The target was the UPF0225 protein YchJ from Nitrosophilus labii.

Target sequence: MAPDALTLMKSRYCAYATGKVHYIIKTTHPDNSDYTEDTKRWKEDIALFCKNTDFLKLTVLQFIDGKEEAYVTFSAILSSGELKEKSRFLKKDGKWLYVDGEFN

Starting nanobody (the binder), numbered sequentially along its chain: QVQLVESGGGLVQAGGSLRLSCAASGYTFSIYDMGWFRQAPGKEREGVAAMSSRTDRTLYADSVKGRFTISRDKGKNTVYLQMDSLKPEDTATYYCAARLYAQFFLYFDQWGQGTQVTVSS

The two are predicted to dock like this:
């Protein structure tokens, strides 16, 4: 279990980079728009992304910690381009989970 | 192969309106989000608006909130960007984009060719 949202975000990045599909699903909050009860296709979609993508660099720009809600702003360099995002995390049943993000 | 085709760009006076359309075709994977990005000469590409295909949840850049509205046709992979109260700083090439995989955050992996929007003062 990740002790805070920053650790969770880094662990999810590593999970994408190493193709740990079950970990991505397990750490996704039910309020996330990708969340689905039928996880078979969800798993297949994540696996295909991981297979076709190299994860080149992760830079954490800001961490705003909190008791039940936290934010991590980061830049990720992928083989197919760059993503910069302010990600939101919520605590559910004592566990930090990824919820959604904002453009940045 | 997924193809994104934008239309509806053009020249318009400040304070005017335009409606952009984007249709996705030829896909064999799920589309999770569709959205709009823009790039002015000499500037980085920036997100404008996005919409979830599953929940219809929308996301807007602060600079366009209240002026731009993203919408979609039900049952199609087509999105629209209604742009009202246009300003010269809205001048840019507008790109349709899509997320085809359940993936890392808001990473868009499919892009259209772009349509020019020019707002004159």
């Amino acid at each position: 279990m990740a002790p805070d949202a920053l650790t969770l975000m880094k662990s999810r990045y590593c999970a994408y980079a190493t193709g740990k599909v079950h970990y991505i699903i397990k750490t996704t909050h039910p309020d996330n728009s990708d969340y689905t009860e039928d996880t078979k296709r969800w798993k297949e979609d994540i696996a295909l992304f991981c297979k076709n993508t190299d994860f080149l660099k992760l830079t954490v720009l800001q961490f705003i910690d909190g008791k039940e809600e936290a934010y991590v702003t980061f830049s990720a360099i992928l083989s197919s381009g760059e993503l910069k995002e302010k990600s939101r995390f919520l605590k559910k049943d004592g566990k930090w989970l990824y919820v959604d993000g904002e453009f940045n | 192969q997924v193809q994104l085709v934008e239309s509806g760009g053009g020249l318009v006076q400040a304070g005017g309106s335009l409606r952009l359309s984007c249709a996705a075709s030829g896909y064999t994977f799920s589309i999770y989000d569709m959205g709009w990005f823009r790039q002015a000469p000499g500037k980085e590409r920036e997100g404008v608006a996005a919409m979830s295909s599953r929940t219809d949840r929308t996301l807007y850049a602060d600079s366009v909130k209240g002026r731009f509205t993203i919408s979609r046709d039900k049952g199609k992979n087509t999105v629209y960007l209604q742009m009202d109260s246009l300003k010269p700083e809205d001048t840019a090439t507008y790109y349709c984009a899509a997320r085809l995989y359940a993936q890392f955050f808001l990473y868009f992996d499919q892009w259209g060719q772009g349509t020019q929007v020019t707002v004159s003062s």

All structures and effects on binding described here were computed, and none has been tested experimentally.

## Variant 1

Y101S+F105L, in CDR3, gave weaker predicted binding than the starting design, which remained the baseline. Y101 had rested against target L48 and F49, whereas serine only grazed target D34 and D45. L105 kept most of the phenylalanine's contacts, but binder Y32 lost its hydrogen bond to target D45. New hydrogen bonds from binder S52 apparently did not compensate.

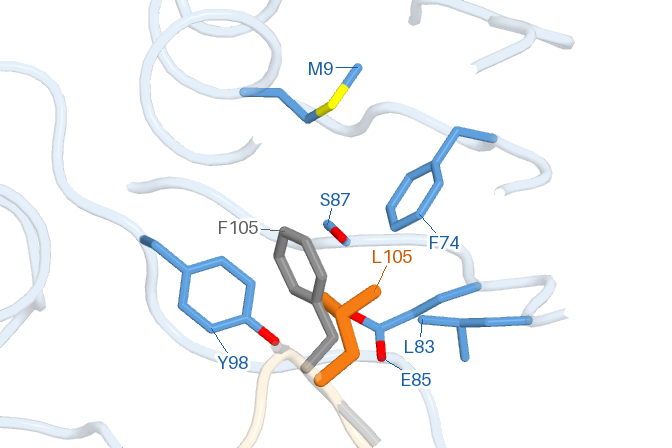
F105L near target F74, L83, E85 and Y98, with the old side chain gray, the new one orange and target residues blue. Here and below, any dashes link polar atoms that lie close in one sampled model; a bond that most other predictions lack is treated as absent in the text.

## Variant 2

R57L+F105L+L106V produced a large predicted loss and was dropped. The complex could not be modeled reliably. In CDR2, leucine could not replace the salt bridge from R57 to target D100, while the other mutations shrank CDR3 side chains lying against target F74 and F103. Their separate effects were unresolved.

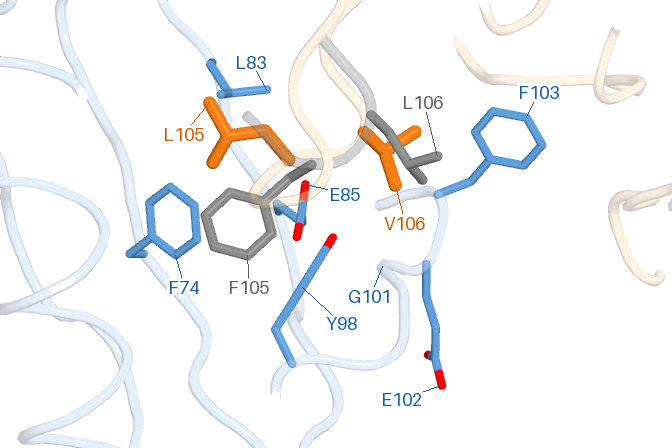
F105L+L106V with target F74, L83, E85 and F103.

## Variant 3

Predicted affinity was far lower for R54L+F108N, so the baseline stood. R54 in CDR2 had only brushed target S33 and T36, and F108 in CDR3 had brushed target F103. Such marginal contacts did not explain the result, and the variant's position on the target was uncertain.

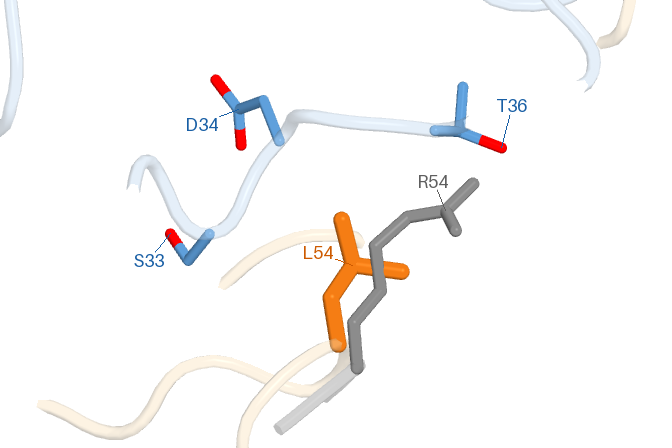
R54L near target S33, D34 and T36, with the variant laid onto the earlier design's pose.

## Variant 4

Y101V+L106Y was predicted to impair binding and was not kept. Valine retained contact with target F49 but not L48. Y106 spread across target G101, E102 and F103 without the backbone hydrogen bond that L106 had made to target E85. Neighboring binder Y107 also lost contact with target L78, suggesting a less favorable seating of the loop.

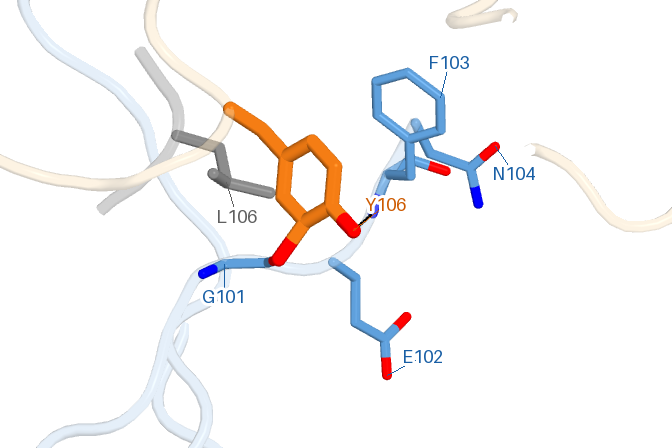
L106Y beside target G101, E102 and F103, with the old binder laid onto the new pose.

## Variant 5

S52T+Q103Y+L106Y was expected to hurt considerably and was discarded. No dependable pose emerged. S52 in CDR2 had lain at the edge of target S33, Q103 against target Y16 and F49, and L106 along target E85 and F103. All three replacements were bulkier, so crowding was a possible cause.

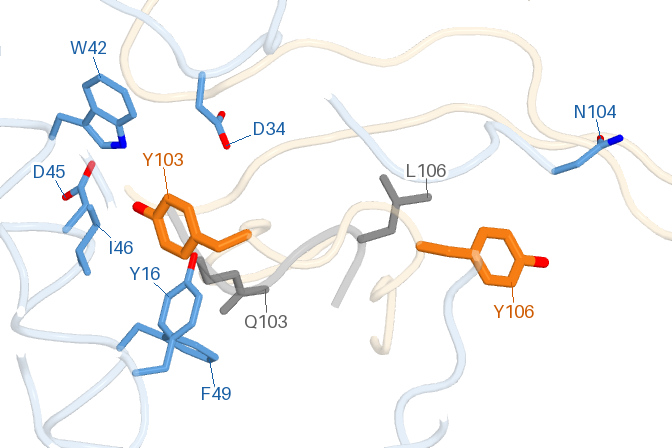
Q103Y+L106Y with target Y16, D34, I46 and F49.

## Variant 6

With D33E+Y101N+F108T, predicted binding was much weaker, and the baseline was unchanged. Asparagine removed the ring that had covered target L48 and F49. Binder D33, in CDR1, and F108 had made only glancing contacts. Without a reliable structure, no single mutation could be blamed.

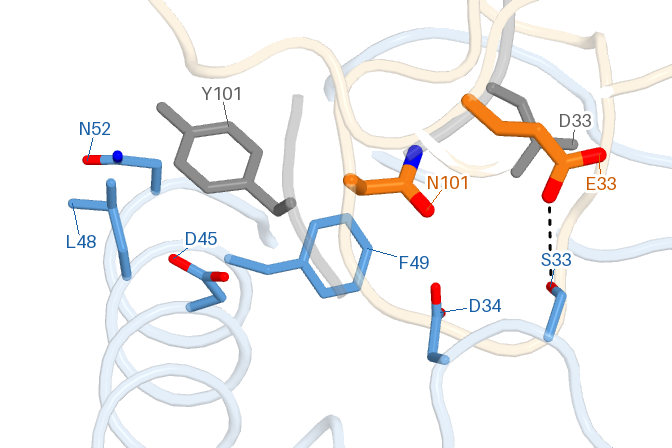
Y101N+D33E with target S33, D34, L48 and F49.

## Variant 7

A large predicted loss ruled out L59H+F108S, whose placement on the target was unresolved. L59 in CDR2 had leaned against target E102 and F103, and F108 had skimmed the same phenylalanine. Both replacements were more polar, which may have suited that aromatic surface poorly.

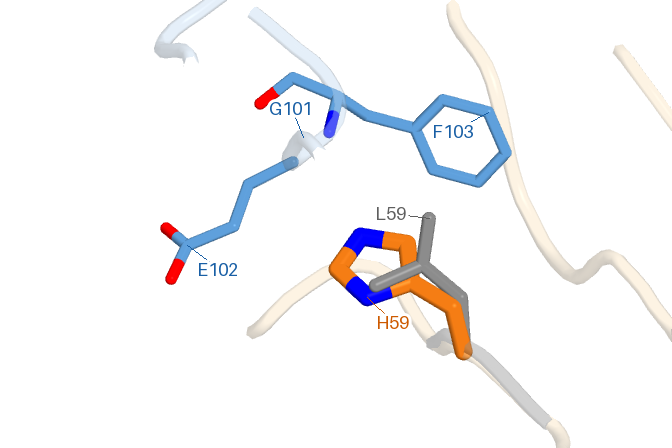
L59H near target G101, E102 and F103, with the variant laid onto the earlier design's pose.

## Variant 8

L106T+Y107H was predicted to impair binding severely and was set aside. Y107 in CDR3 had combined nonpolar contact with target L78 and L83 and hydrogen bonding to target S80. Histidine is shorter and lacks the hydroxyl, and threonine offers target F103 less nonpolar surface than leucine. Either could have mattered, but the modeled arrangement was too uncertain to tell.

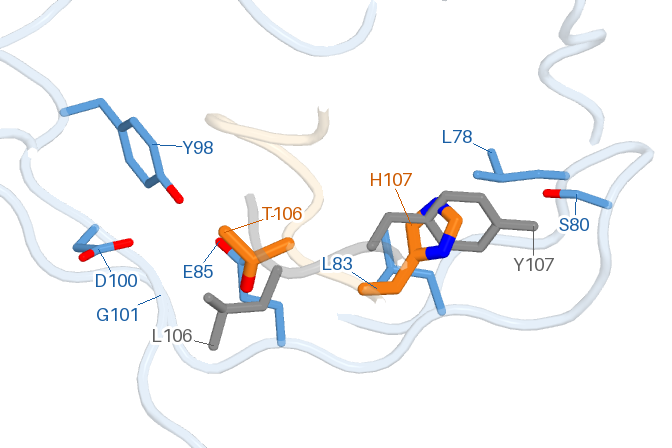
Y107H+L106T with target L78, S80, L83 and E85.

## Variant 9

R54N+Y107R had lower predicted affinity and did not replace the baseline. R54 had been peripheral, whereas Y107 had sat against target L78, S80 and L83. A flexible, charged arginine was plausibly a poor substitute for a ring beside these leucines, although no trustworthy pose was available to confirm this.

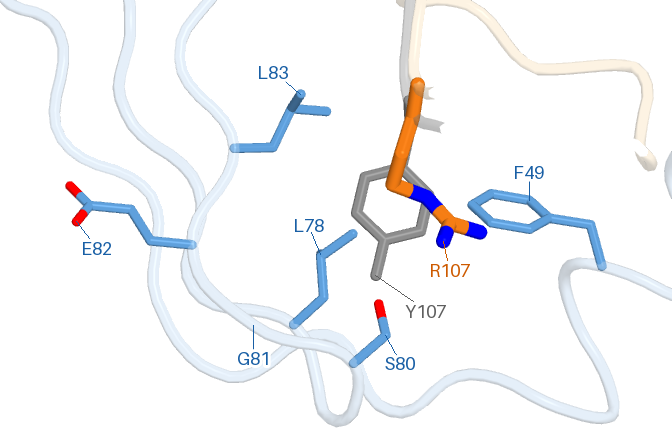
Y107R with target L78, S80 and L83.

## Variant 10

S30I+R99N was expected to hurt, and the baseline was retained. Position 30 in CDR1 stayed marginal, near target R41. In CDR3, neutral asparagine lost the salt bridge from R99 to target D34 and found no lasting partner. Backbone hydrogen bonds from binder Q103 and F104 to target Y16 also disappeared, so R99 may have helped position the loop.

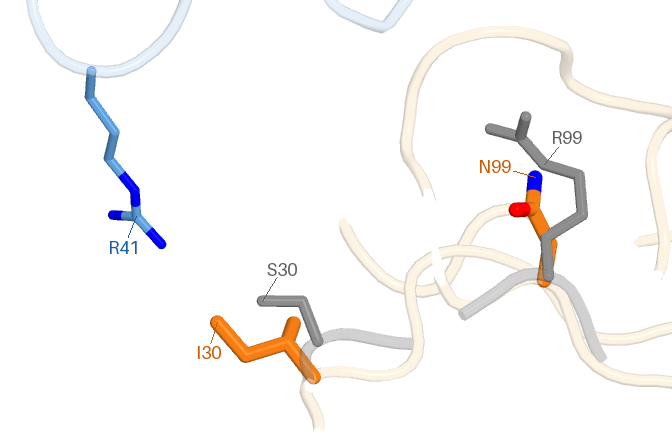
S30I+R99N with target R41, with the old binder laid onto the new pose.

## Variant 11

Predicted binding was weaker for D33H+Y107K, which was not adopted. H33 gained a hydrogen bond to target S33, and binder R54 paired with target D45. However, K107 touched only target L83, giving up L78 and the hydrogen bonds to S80, while binder L59 left target E102 and F103. These losses probably outweighed the additions.

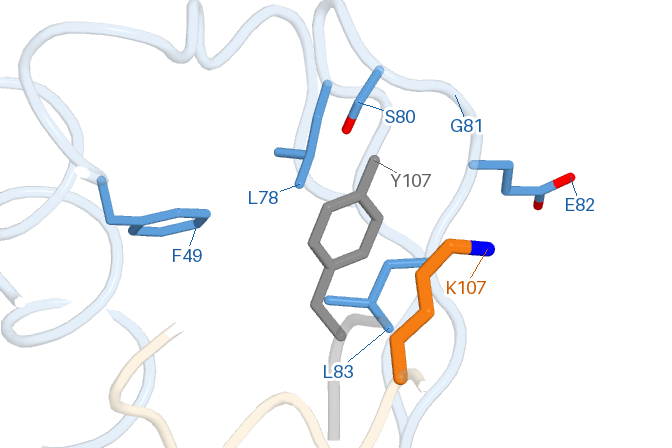
Y107K with target L78, S80 and L83.

## Variant 12

Y101D+F104M led to a steep predicted loss and was abandoned. No convincing complex was obtained. F104 in CDR3 had nestled among target Y13, Y16, F49, F74 and L83, a largely aromatic pocket that methionine may fill less well. Aspartate at 101 also risked repulsion from nearby target D45.

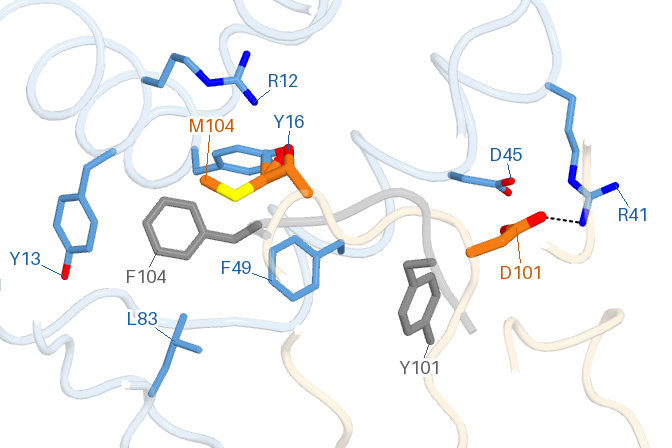
F104M+Y101D with target Y13, Y16, D45 and F49.

## Variant 13

For S30D+S52N+L106P, predicted affinity was much lower, leaving the baseline in place. Both serines had been at the fringe of the interface, but the backbone of L106 had hydrogen-bonded to target E85. Proline lacks a backbone NH and restricts loop shape, so it may have disrupted that pairing, though the pose was unreliable.

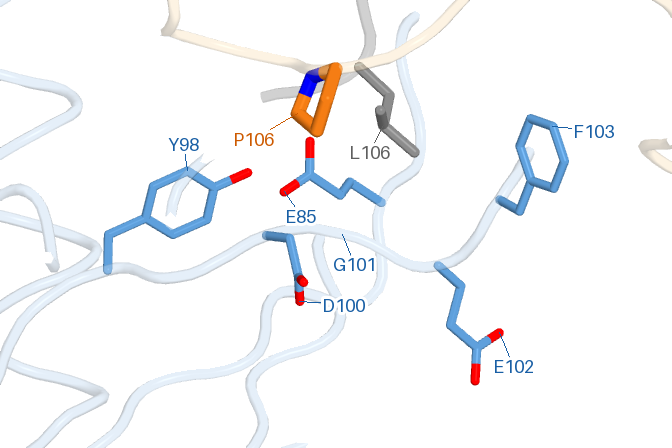
L106P with target E85, Y98, G101 and F103.

## Variant 14

L59I+R99Y+F104I was predicted to impair binding greatly and was not pursued. It altered the leucine against target F103, removed the charge paired with target D34, and exchanged the ring in the aromatic pocket for a smaller, branched side chain. The binder could not be placed with certainty, and the contributions were inseparable.

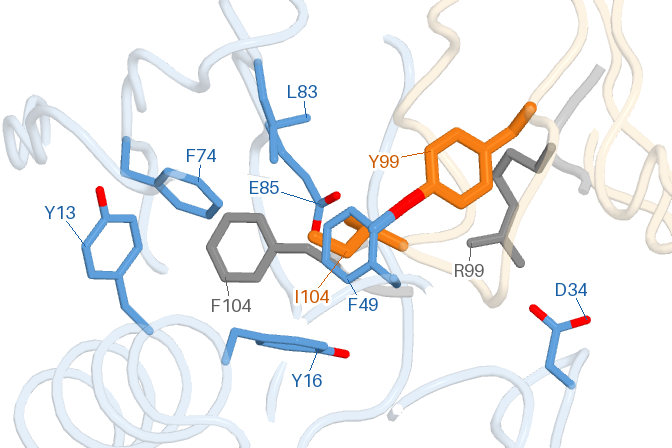
F104I+R99Y with target Y13, Y16, D34 and F49.

## Variant 15

Y32K+F105V left predicted binding essentially unchanged, and the baseline was kept. In CDR1, lysine turned the tyrosine's hydrogen bond to target D45 into a salt bridge and still touched target D34. Valine gave up the phenylalanine's broad contacts, only skimming target E85 and Y98. The effects may have canceled, or the ring at 105 may have contributed little.

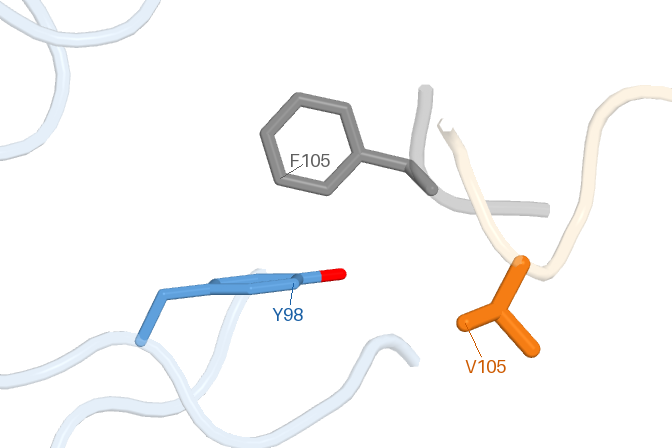
F105V near target Y98, with the old binder laid onto the new pose.

## Variant 16

Y32R+R54T+Q103S gave much stronger predicted binding and became the baseline. R32 formed salt bridges with both target D34 and D45, despite approaching the like charge of target R41. T54 remained peripheral. S103 kept contact with target F49 but lost the backbone hydrogen bond to target Y16, while binder Y101 and A102 settled against target D45 and D34, respectively. Better charge pairing was a plausible explanation, although no mutation was tested alone.

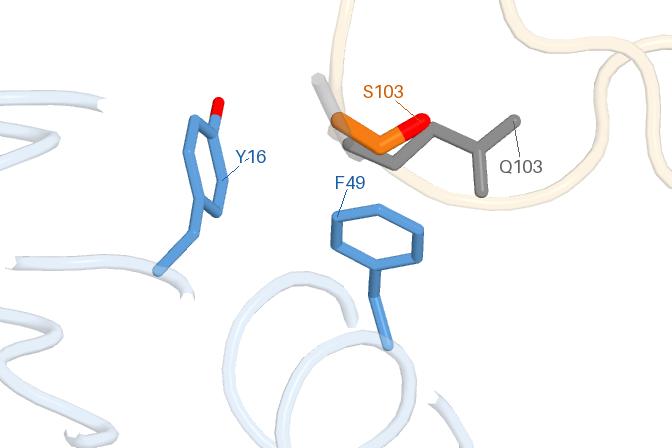
Q103S beside target Y16 and F49.

## Variant 17

Relative to this new baseline, T54R+Y101P had lower predicted affinity and was dropped. The binder shifted, and the restored R54 paired with target D45 and hydrogen-bonded to the backbone of target D34. P101 touched both aspartates but lost the tyrosine's contact with target L48. Binder R32 lost its salt bridge to target D34, which may have outweighed the new contacts.

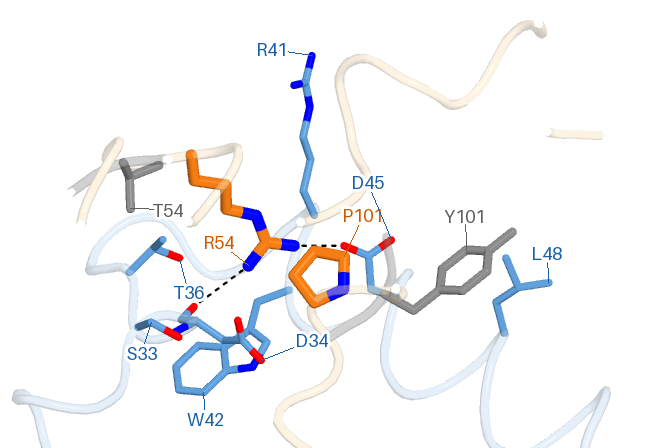
Y101P+T54R with target D34, D45 and L48.

## Variant 18

T54R+F105E yielded a predicted gain, and both mutations were carried forward. Position 54 went from grazing target S33 to having no stable contact. In the baseline, F105 had lain against target D100 and G101, with backbone hydrogen bonds to target E85 and Y98. Glutamate instead rested on Y98 and formed a salt bridge with target R12, the likelier source of the gain. Binder A102 also reached target D45 and I46, and F104 gained contact with target Y13.

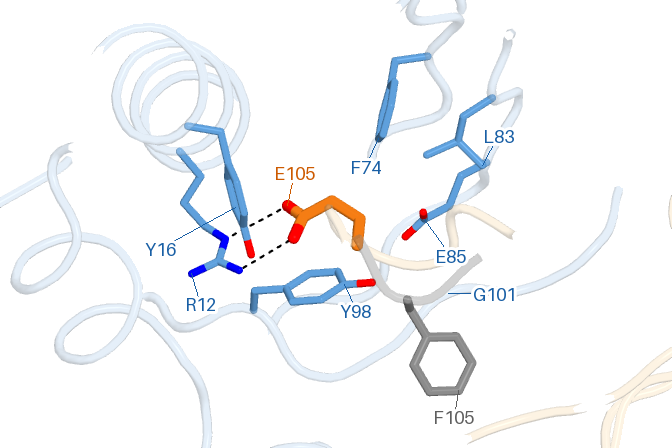
F105E with target R12, E85 and Y98.

## Variant 19

S53T+Y101P was predicted to improve binding, and it became the baseline. Neither residue at CDR2 position 53 held a steady contact, and proline touched target D45 as tyrosine had. Nearby, binder S52 and R54 gained hydrogen bonds to target S33, perhaps through subtle changes in loop shape. Y101P had accompanied a predicted loss in variant 17, so its effect may depend on the surrounding sequence.

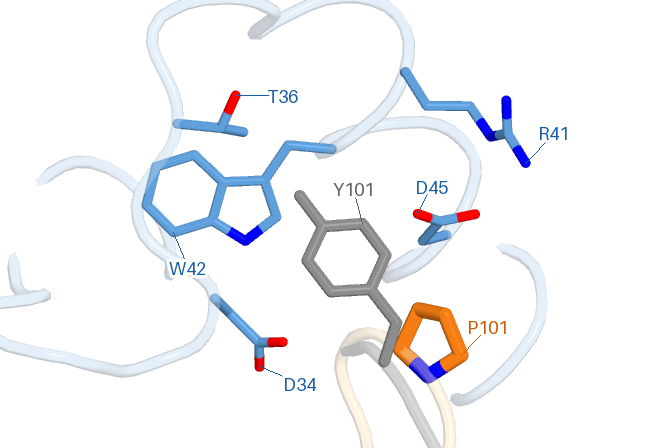
Y101P near target D34, R41 and D45.

## Final design and target preferences

Variant 19 was the best design overall, with far stronger predicted binding than the start and a confidently modeled interface. It carried Y32R+S53T+Y101P+Q103S+F105E, with position 54 back to its original arginine.

Final sequence: QVQLVESGGGLVQAGGSLRLSCAASGYTFSIRDMGWFRQAPGKEREGVAAMSTRTDRTLYADSVKGRFTISRDKGKNTVYLQMDSLKPEDTATYYCAARLPASFELYFDQWGQGTQVTVSS

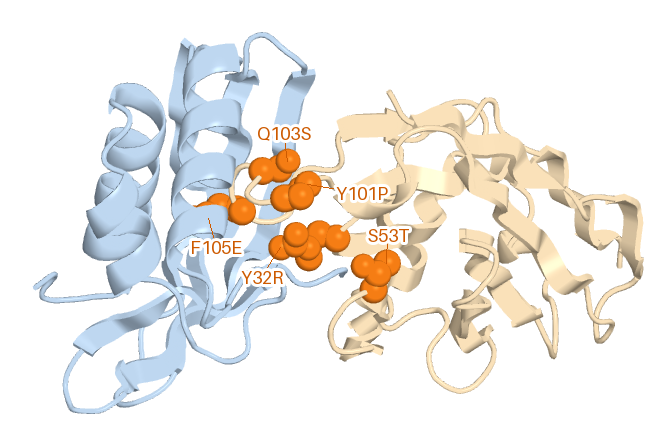
The whole final complex, with the target pale blue, the binder pale orange and side chains that differ from the start as orange spheres.

The predictions favored a CDR3 anchored by aromatic residues. Binder F104 filled the pocket formed by target Y13, Y16, F49, F55, F74 and L83, while Y107 covered target L78 and L83 and hydrogen-bonded to S80 and G81. Between them, L106 made a backbone hydrogen bond to target E85. Binder F37, A50 and L59 supplied a nonpolar surface for target F103.

Around this core, the predictions favored complementary charges: binder R32 and R99 at target D34, R57 at target D100, E105 at target R12, and framework E44 at target K84. Compact residues at binder positions 101 to 103 suited target D45, I46 and F49 in the final context, and polar D33, S52 and R54 engaged target S33.

The predictions disfavored replacing binder F104, L106, Y107, L59 or even the lightly engaged F108, and removing the charge of R57 or R99. Every such variant showed a predicted loss, although each carried several mutations, so these individual preferences remained inferences.